# Designing an antibody Fv against an Acidobacteriota DNA-binding protein

The starting design is an antibody Fv that sits across helices, strands and loops of a DNA-binding protein from unclassified Acidobacteriota.

Target: MGADSREVMNIRQASQYLGVSPDTLYKYVYEEKIPAFKLGNRWKFKKTILDQWMEEKSTVGEAKSTKKRPRPARAAAAGQ

Starting design: VH: EVKLVESGGGLVQPGGSLRLACATSGFKSGPIEMSWVRQPPGKALEWLGFILSKTYGSTTEYSASVKGRFTISRDNSQSSLYLQMNTLRAEDSATYYCARQDYYPYSTFAYWGQGTLVTVSA VL: DIVMTQSPSSLAVSAGEKVTMNCKSSQSLFDEDLGDEFLAWYQQKPGQSPKLLIYWASKRFSGVPDRFTGSGSGTDFALTISSVQAEDLAVYYCKQFFGGTTFGGGTKLEIK

Here is the predicted structure of the unmutated complex.
């Protein structure tokens, strides 16, 4: 959306940014699944940290898949 | 079942120290925010401070009435909450509760312990 | 700090009567970002710990009977019990969480 992206977001702004409801985002905070900090009585979300966190989540799935077995050698028939 | 149990209350002299504990059990996940609240006999509730989980930096805040004298801490491995009370005064005599919010509704105290009584007298 | 003032300090009514108790804050508790009033009500029966009744000024917490109604906005809030029962003997506290955390002085409800 416009050029008014915030470096620090409140829960409503961060929930819109992530595409979840505010209640879902608060549940993520309570379950300790998302980076956040508390300033006074307000949970705050730093955009750059959320971006890093989202980047790490997409690459963690790829990194954990490296435990797959070596590709089995194709038993090309006797000449193979 | 979800439970909060305070302990460590008792009789202490003015200027003394006391350490309260709050044991938590029955929660699916560790509490991200725990508070201490006190109530002098026959008087109103007074919030004292909170502590966040280690994931959120173990950040604390205190009411002005106890800042500098009381310290909130927690044992991340045991989901235990502590209140270290130093330089105790007669006006610190109260029942001390630990309280915890659930993820919903936010910033309210849905769970309370039974309380532990602290009496500061000569 | 935000000052919370409750009135009356105590009242006594007969079972079945309607009661209203008031809570005023020294500043607005309306959070424009979330669109909610940052005000809660707690019930404390004799010898018991406080129990959450109402959150966000008007929402009943799970298990709270329909006779309890929270209302108000901005700086003026009320708790109404439409038909008081004997088990409602308690002190009722409002609490703000807009800036810091502050309880009101309480309203003691007695049943004649």
């Amino acid at each position: 959306m416009g050029a008014d992206s915030r470096e620090v977001m409140n829960i409503r702004q961060a929930s819109q940014y992530l595409g979840v409801s505010p209640d879902t985002l608060y549940k993520y905070v309570y379950e300790e699944k998302i980076p956040a900090f508390k300033l006074g009585n307000r949970w705050k979300f730093k955009k750059t940290i959320l971006d890093q966190w989202m980047e790490e989540k997409s690459t963690v799935g790829e990194a954990k898949s490296t435990k797959k077995r070596p590709r089995p050698a194709r038993a090309a028939a006797a000449g193979q | 079942e979800v439970k909060l149990v305070e302990s460590g209350g008792g009789l202490v002299q003015p200027g003394g120290s006391l350490r309260l504990a709050c044991a938590t059990s029955g929660f699916k996940s560790g509490p991200i925010e725990m508070s201490w609240v006190r109530q002098p006999p026959g008087k109103a509730l007074e919030w004292l401070g909170f502590i966040l989980s280690k994931t959120y930096g173990s950040t604390t805040e205190y009411s002005a009435s106890v800042k500098g004298r009381f310290t909130i801490s927690r044992d991340n491995s045991q989901s235990s909450l502590y209140l270290q009370m130093n330089t105790l005064r007669a006006e610190d005599s109260a029942t001390y509760y630990c309280a915890r919010q659930d993820y919903y509704p936010y910033s309210t105290f849905a769970y309370w312990g039974q309380g532990t009584l602290v009496t500061v007298s000569a | 700090d935000i000052v919370m003032t409750q009135s009356p300090s105590s009242l006594a009514v007969s079972a079945g009567e309607k009661v209203t108790m008031n809570c005023k804050s020294s500043q607005s508790l309306f959070d424009e970002d979330l669109g909610d009033e940052f005000l809660a009500w707690y019930q404390q029966k004799p010898g018991q710990s406080p129990k959450l009744l109402i959150y966000w000024a008007s929402k009943r917490f799970s298990g709270v009977p329909d006779r309890f109604t929270g209302s108000g906005s901005g700086t003026d809030f009320a708790l109404t019990i439409s038909s008081v029962q004997a088990e409602d003997l308690a002190v009722y506290y409002c609490k703000q969480f807009f800036g810091g955390t502050t309880f009101g002085g309480g309203t003691k409800l007695e049943i004649k």

Every structure and binding outcome here is a computer model's prediction, with nothing measured. The prefixes H: and L: mark the binder's heavy and light chains, and target residues have no prefix. Numbering runs sequentially along each chain rather than following an antibody scheme.

CDR-H1 and CDR-H2 cover a patch around V29, E32 and W43, with H:E33 forming a salt bridge to K38. CDR-H3 lies against the helix bearing Y26, K27 and Y30. CDR-L1 reaches N10, I11, R12 and R42, while CDR-L3 uses its backbone to hydrogen-bond with N41 and R42. Each candidate is made from the best design so far and compared with it.

1. What follows from H:Y106R/L:L34E, given that H:Y106 rests against Y26 and L:L34 against I11? Computed binding goes up, and both replacements are carried forward. The new residues keep the same partners, probably through the hydrocarbon parts of their side chains. Charged tips may suit these surroundings better, but the contacts do not explain the gain or show which replacement supplies it.

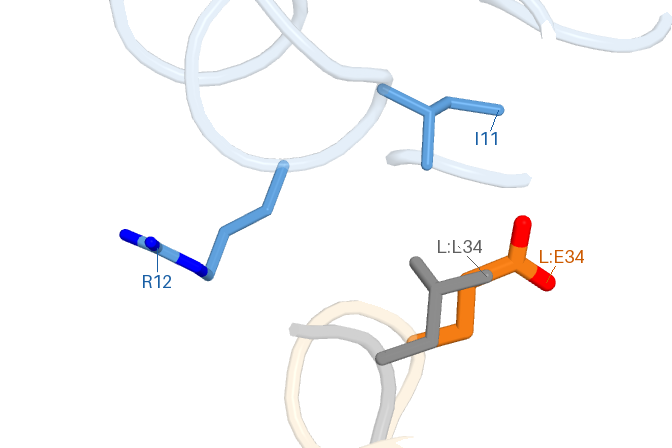
L:L34E beside I11 and R12, with the old side chain in gray, the new one in orange and target residues in blue. Here and below, any dashes link polar atoms that lie close in one sampled model; some don't hold up in repeat predictions, and the text doesn't count them.

2. H:S53 hydrogen-bonds to E32, and H:R106 lies against Y26. How does H:S53G/H:R106M fare? The calculation disfavors it. Glycine only grazes E32, methionine meets both Y26 and W43, and the binder shifts on the target. Losing the serine hydroxyl, a good partner for a carboxylate, may cost more than the added nonpolar contact returns.

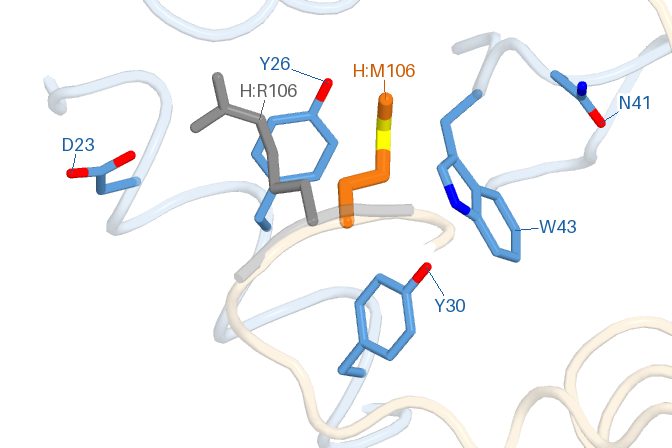
H:R106M among target residues including Y26, Y30 and W43.

3. What does H:R106D/L:F98Y do, where the arginine touches Y26 and the backbone of L:F98 bonds to R42? The modelled interaction gets weaker. Aspartate nevertheless contacts Y26 and W43, hydrogen-bonds to W43 and forms a salt bridge with K38, while L:Y98 keeps the backbone bond. Elsewhere, L:E34 meets N10 and L:D33 loses its hydrogen bond there. The new contacts may not repay the cost of stripping water from a short, charged side chain.

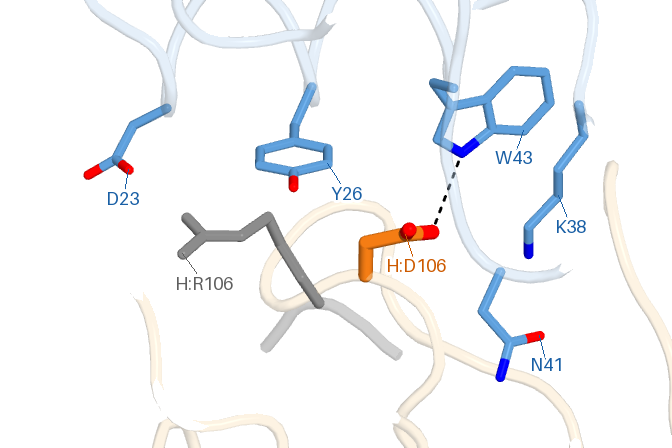
H:R106D with Y26, K38 and W43 nearby.

4. The backbones of L:F98 and L:G100 bond to R42 and N41, respectively. What is the effect of L:F98W/L:G100R? Computed binding is about unchanged, and neither replacement is kept. Tryptophan preserves the R42 bond, which needs no particular side chain. Arginine finds no lasting partner on the target, so the lost N41 bond seems either minor or offset.

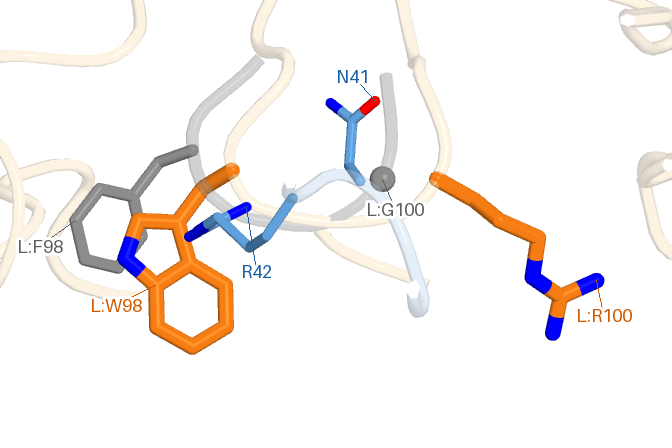
L:F98W/L:G100R next to N41 and R42.

5. H:T55 touches and hydrogen-bonds to E32, and H:Y103 lies along Y26, K27 and Y30. H:Y56 nestles among V29, E32, A36 and W43, bonding to the backbone of V29 and I34. How does H:T55K/H:Y56R/H:Y103F compare? It scores below the best design so far. Lysine stays against E32 and bonds to its backbone, and phenylalanine keeps the helix contacts. H:R56 bonds to the backbone of V29, I34 and A36 but no longer fits closely against V29 or E32. Hydrogen bonds may be a poor substitute for that ring, though the other replacements could contribute.

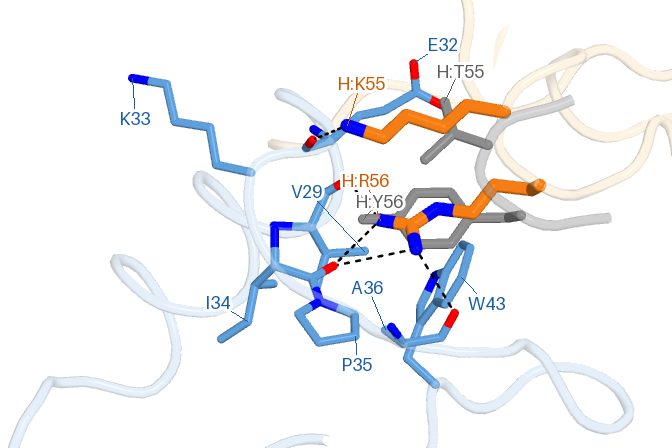
H:T55K/H:Y56R with V29, E32, I34, A36 and W43.

6. What comes of L:F38Y/L:G99T, with L:F38 leaning on R42 and L:G99 just brushing N41? The calculation shows no clear preference, so the best design so far stands. Both new residues keep those contacts, suggesting that either ring can lie against the arginine. H:Q101 gains a hydrogen bond to Y26, while L:D33 loses its bond to N10 and L:E34 leaves I11, changes that may cancel.

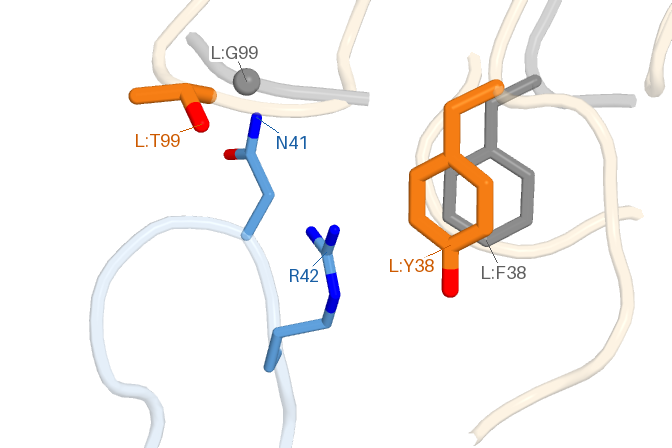
L:F38Y/L:G99T beside N41 and R42.

7. H:I32 contacts V29, Y30, E32 and W43, H:A110 has no regular target partner, and L:F98 bonds to R42 through its backbone. Where does H:I32P/H:A110D/L:F98Y land? The combination is predicted to be harmless but offers no clear gain and is not kept. Proline retains only Y30, H:D110 stays off the target, and L:Y98 holds the backbone bond. A new contact between H:Y104 and D23 may make up for proline's smaller footprint.

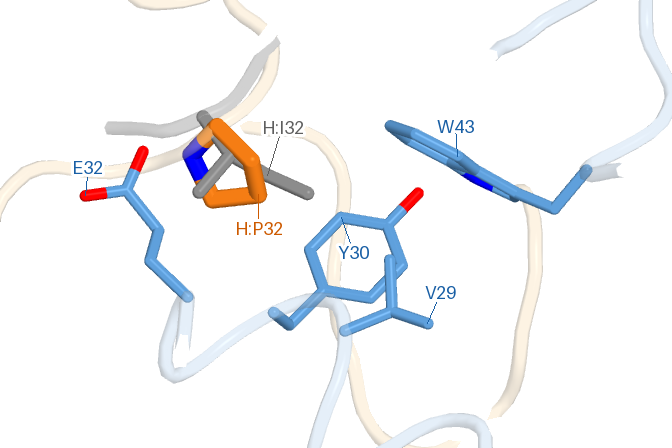
H:I32P facing V29, Y30, E32 and W43.

8. H:L52 sits against K38 and W43, H:Q101 grazes Y30, and L:D31 forms a salt bridge with R42. What happens with H:L52A/H:Q101V/L:D31Y? Computed binding goes down sharply. Alanine falls short of the target, valine only skims Y26 and Y30, and tyrosine lies against R42 without pairing with its charge. Giving up both a nonpolar contact and a salt bridge probably accounts for the drop, although their shares cannot be separated.

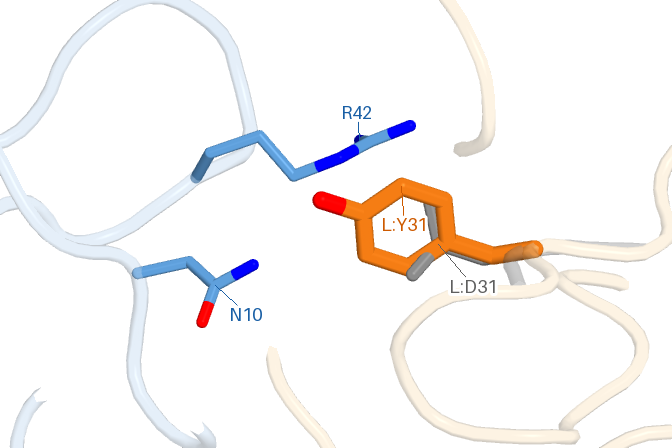
L:D31Y near N10 and R42, with the old binder superimposed on the new pose.

9. How does H:L52I/H:Y56W affect the site where leucine meets K38 and W43, and tyrosine lies by W43 while bonding to the backbone of V29 and I34? The pair is predicted to be harmful. Isoleucine scarcely reaches K38, and tryptophan covers V29, E32, A36 and W43 without the backbone bonds. H:I32 also loses E32, while H:Y104 gains D23. This patch seems to need a particular shape and a well-placed donor as well as hydrophobic bulk.

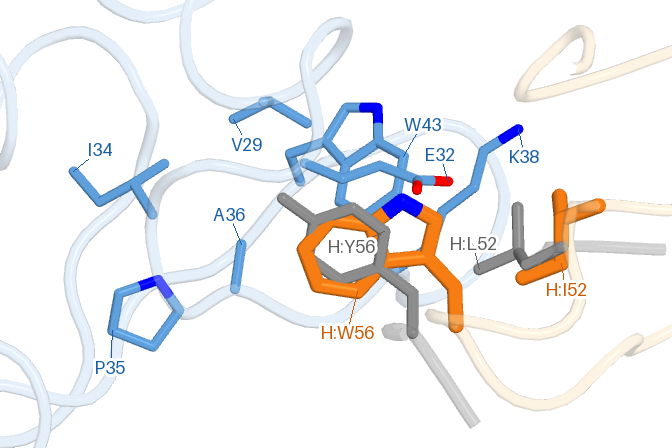
H:L52I/H:Y56W among V29, I34, A36, K38 and W43.

10. H:I32 spans V29, Y30, E32 and W43, H:L52 meets K38 and W43, and H:T55 bonds to E32. What does the calculation make of H:I32V/H:L52Q/H:T55N? It strongly disfavors the candidate. The model cannot place this binder reliably, so no new contacts can be described. Trimming one nonpolar side chain, making another polar and reshaping a partner of E32 may together disrupt the heavy chain's fit.

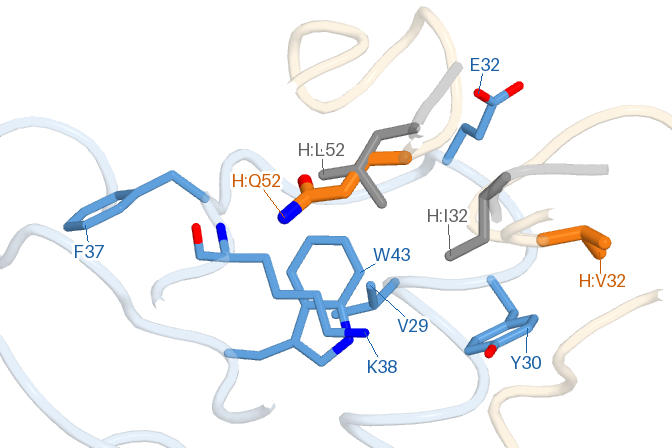
H:I32V/H:L52Q near V29, Y30, K38 and W43, with the candidate superimposed on the earlier design's pose.

11. L:D33 touches and hydrogen-bonds to N10 and forms a salt bridge with R12, while the L:F98 backbone bonds to R42. What results from L:D33E/L:F98W? The modelled interaction stays about level, and the replacements are set aside. The longer glutamate still touches N10, without the hydrogen bond, and pairs with K44 instead of R12. Tryptophan keeps the backbone bond. One basic partner appears to serve about as well as the other.

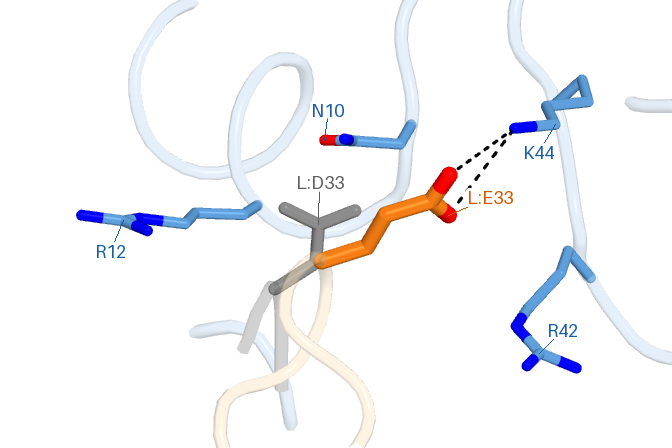
L:D33E with N10, R12, R42 and K44.

12. H:Y103 lies along Y26, K27 and Y30, H:R106 against Y26, and L:F38 against R42. How does H:Y103F/H:R106P/L:F38G perform? Computed binding goes down. H:F103 keeps only K27, proline contacts Y26 and W43, and glycine loses R42. Removing the ring beside R42 is a plausible cause. Since H:F103 retains its helix contacts in candidate 5, proline may also be bending CDR-H3.

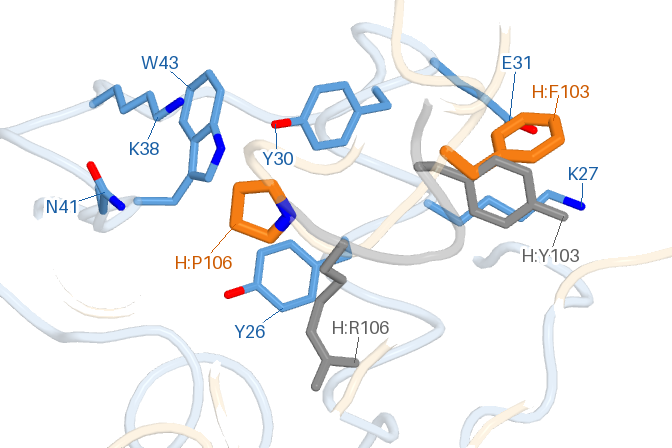
H:Y103F/H:R106P alongside Y26, K27, Y30 and W43.

13. What about H:Y56N/L:G100N, which replaces the tyrosine set among V29, E32, I34, A36 and W43 and the glycine whose backbone bonds to N41? The modelled interaction gets weaker. H:N56 reaches only W43, L:N100 has no stable contact, and the binder moves, with L:G99 taking up a backbone bond to N41. Asparagine is probably too short to fill the tyrosine's site and reach the target backbone.

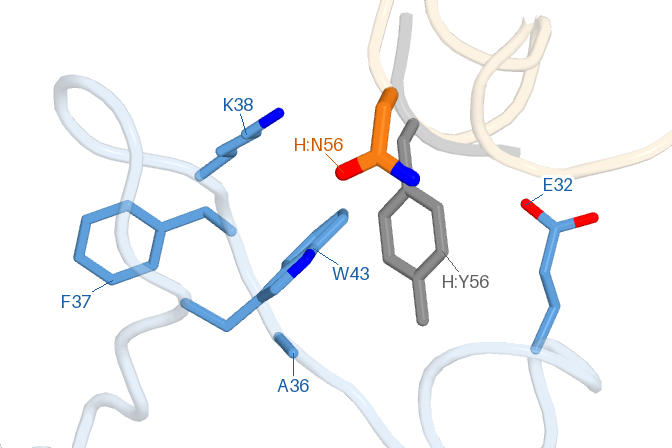
H:Y56N near E32, A36 and W43, with the old binder superimposed on the new pose.

14. With H:I32 against V29, Y30, E32 and W43, and L:G99 at the edge of N41, what does H:I32P/L:G99S bring? The calculation favors it, and it becomes the best design so far. Proline contacts V29, Y30 and W43, while serine only brushes N41. H:Q101 gains a hydrogen bond to Y26, and H:Y104 meets D23. The loops may settle into a better arrangement, but H:I32P comes with no clear gain in candidate 7, so proline alone cannot take the credit.

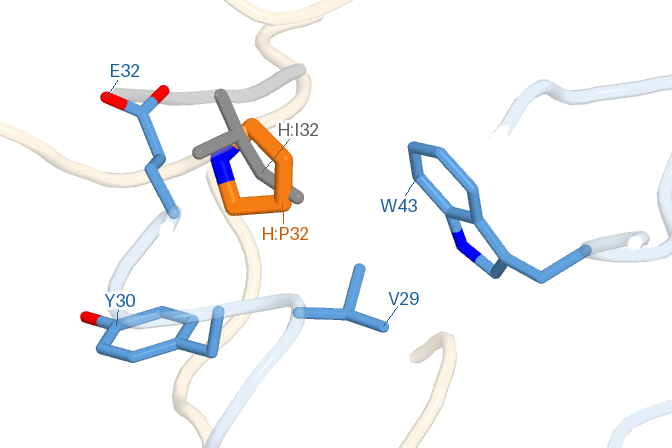
H:I32P beside V29, Y30, E32 and W43.

15. H:S29 hardly reaches E31, H:Y104 rests on D23, and the L:F97 backbone bonds to N41. How does H:S29Y/H:Y104R/L:F97S compare? It scores above the best design so far, and all three replacements are carried forward. H:Y29 lies against Y30 and E31, H:R104 only grazes D23, and L:S97 keeps the backbone bond. H:R106 adds I11 and L:E34 adds N10, while H:Q101 loses Y30. Broader coverage of the helix by tyrosine is a plausible reason, though no candidate isolates it.

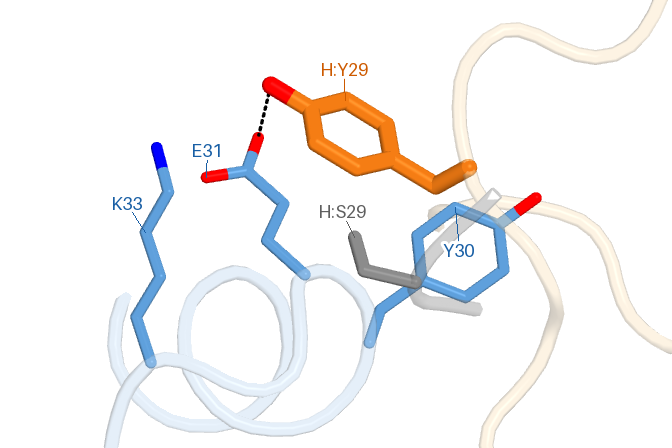
H:S29Y near Y30, E31 and K33, with the old binder superimposed on the new pose.

16. L:F38 leans on R42, while L:E32 and L:T101 lightly touch R12 and N41, respectively. What is the effect of L:E32S/L:F38L/L:T101F? The set is predicted to be harmful. Serine loses the target, leucine only skims R42, and L:F101 settles against N41. Contacts elsewhere rearrange, with L:D33 gaining a bond to N10 and H:Q101 losing its bond to Y26. Leucine lacks a flat face for arginine to lie on, which may explain part of the decline.

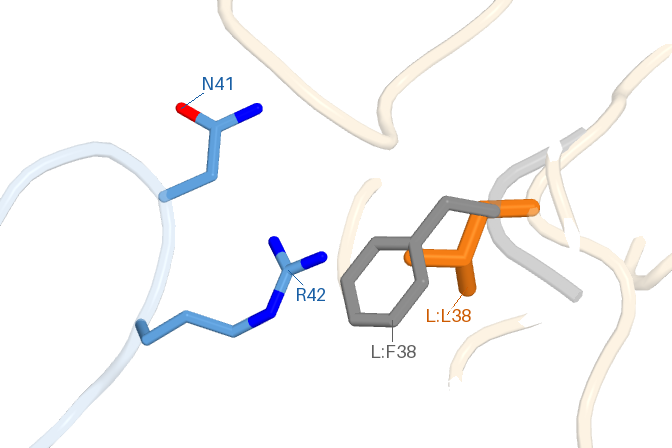
L:F38L next to N41 and R42.

17. What happens with H:P31S/L:F38L, where H:P31 brushes Y30 and E32 and L:F38 lies against R42? Computed binding goes down. Serine keeps only a faint contact with E32, and leucine again scarcely reaches R42. H:P32 leaves V29, and the bonds from H:R100 to Y30 and H:Q101 to Y26 disappear, although CDR-L1 gains bonds to N10 and Y26. The recurring decline without a ring at L:38 suggests that it matters, though H:P31S may also loosen CDR-H1.

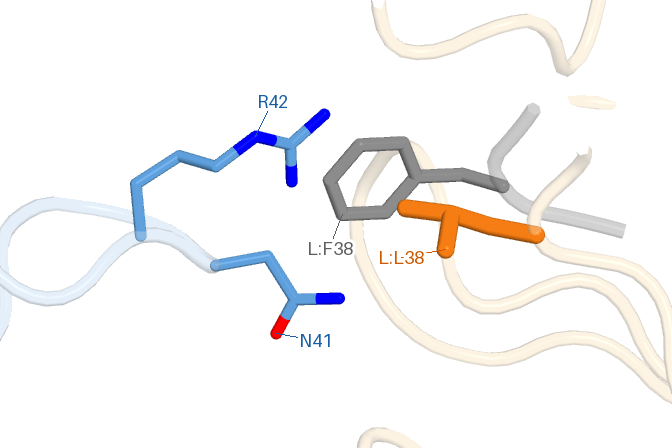
L:F38L in this candidate, shown with N41 and R42.

The best design overall is candidate 15, which the calculation favors by a wide margin over the start. It carries H:S29Y/H:I32P/H:Y104R/H:Y106R and L:L34E/L:F97S/L:G99S.

Final design: VH: EVKLVESGGGLVQPGGSLRLACATSGFKYGPPEMSWVRQPPGKALEWLGFILSKTYGSTTEYSASVKGRFTISRDNSQSSLYLQMNTLRAEDSATYYCARQDYRPRSTFAYWGQGTLVTVSA VL: DIVMTQSPSSLAVSAGEKVTMNCKSSQSLFDEDEGDEFLAWYQQKPGQSPKLLIYWASKRFSGVPDRFTGSGSGTDFALTISSVQAEDLAVYYCKQSFSGTTFGGGTKLEIK

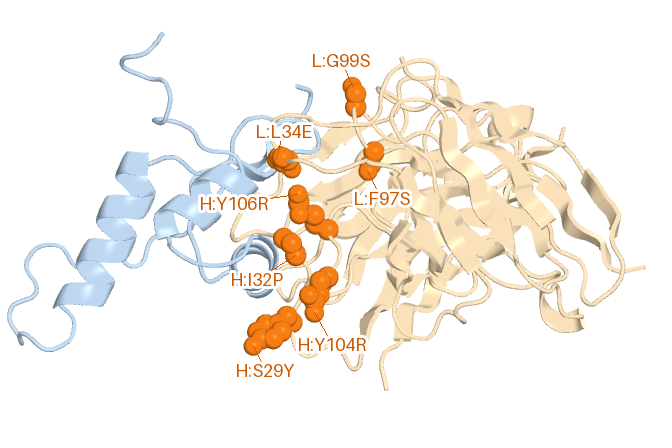
The final complex, with the target in pale blue, the binder in pale orange and side chains that differ from the start as orange spheres.

The final interface is modelled with confidence, but replacements always come in groups, so preferences at single positions are inferences. The predictions favor keeping CDR-H2 intact: tyrosine at H:56 to cover V29, A36 and W43 and bond to the target backbone, leucine at H:52 against K38, and small hydroxyl side chains at H:53 and H:55 for E32. Acidic H:E33 and L:D31 pair with K38 and R42, and R42 also appears to want phenylalanine or tyrosine at L:38.

Along the helix from Y26 to E31, the favored design places tyrosines at H:29 and H:103, proline at H:32 and arginine at H:106, with hydrogen bonds from H:R100 and H:Q101. Glutamate at L:34 covers N10 and I11. CDR-L3 works mainly through its backbone and seems to accept varied side chains.

The predictions argue against shrinking or reshaping H:L52, replacing H:Y56, removing the ring at L:38, or putting methionine, aspartate or proline at H:106. They favor extending the interface at its edges while preserving the close fit around E32, K38, R42 and W43.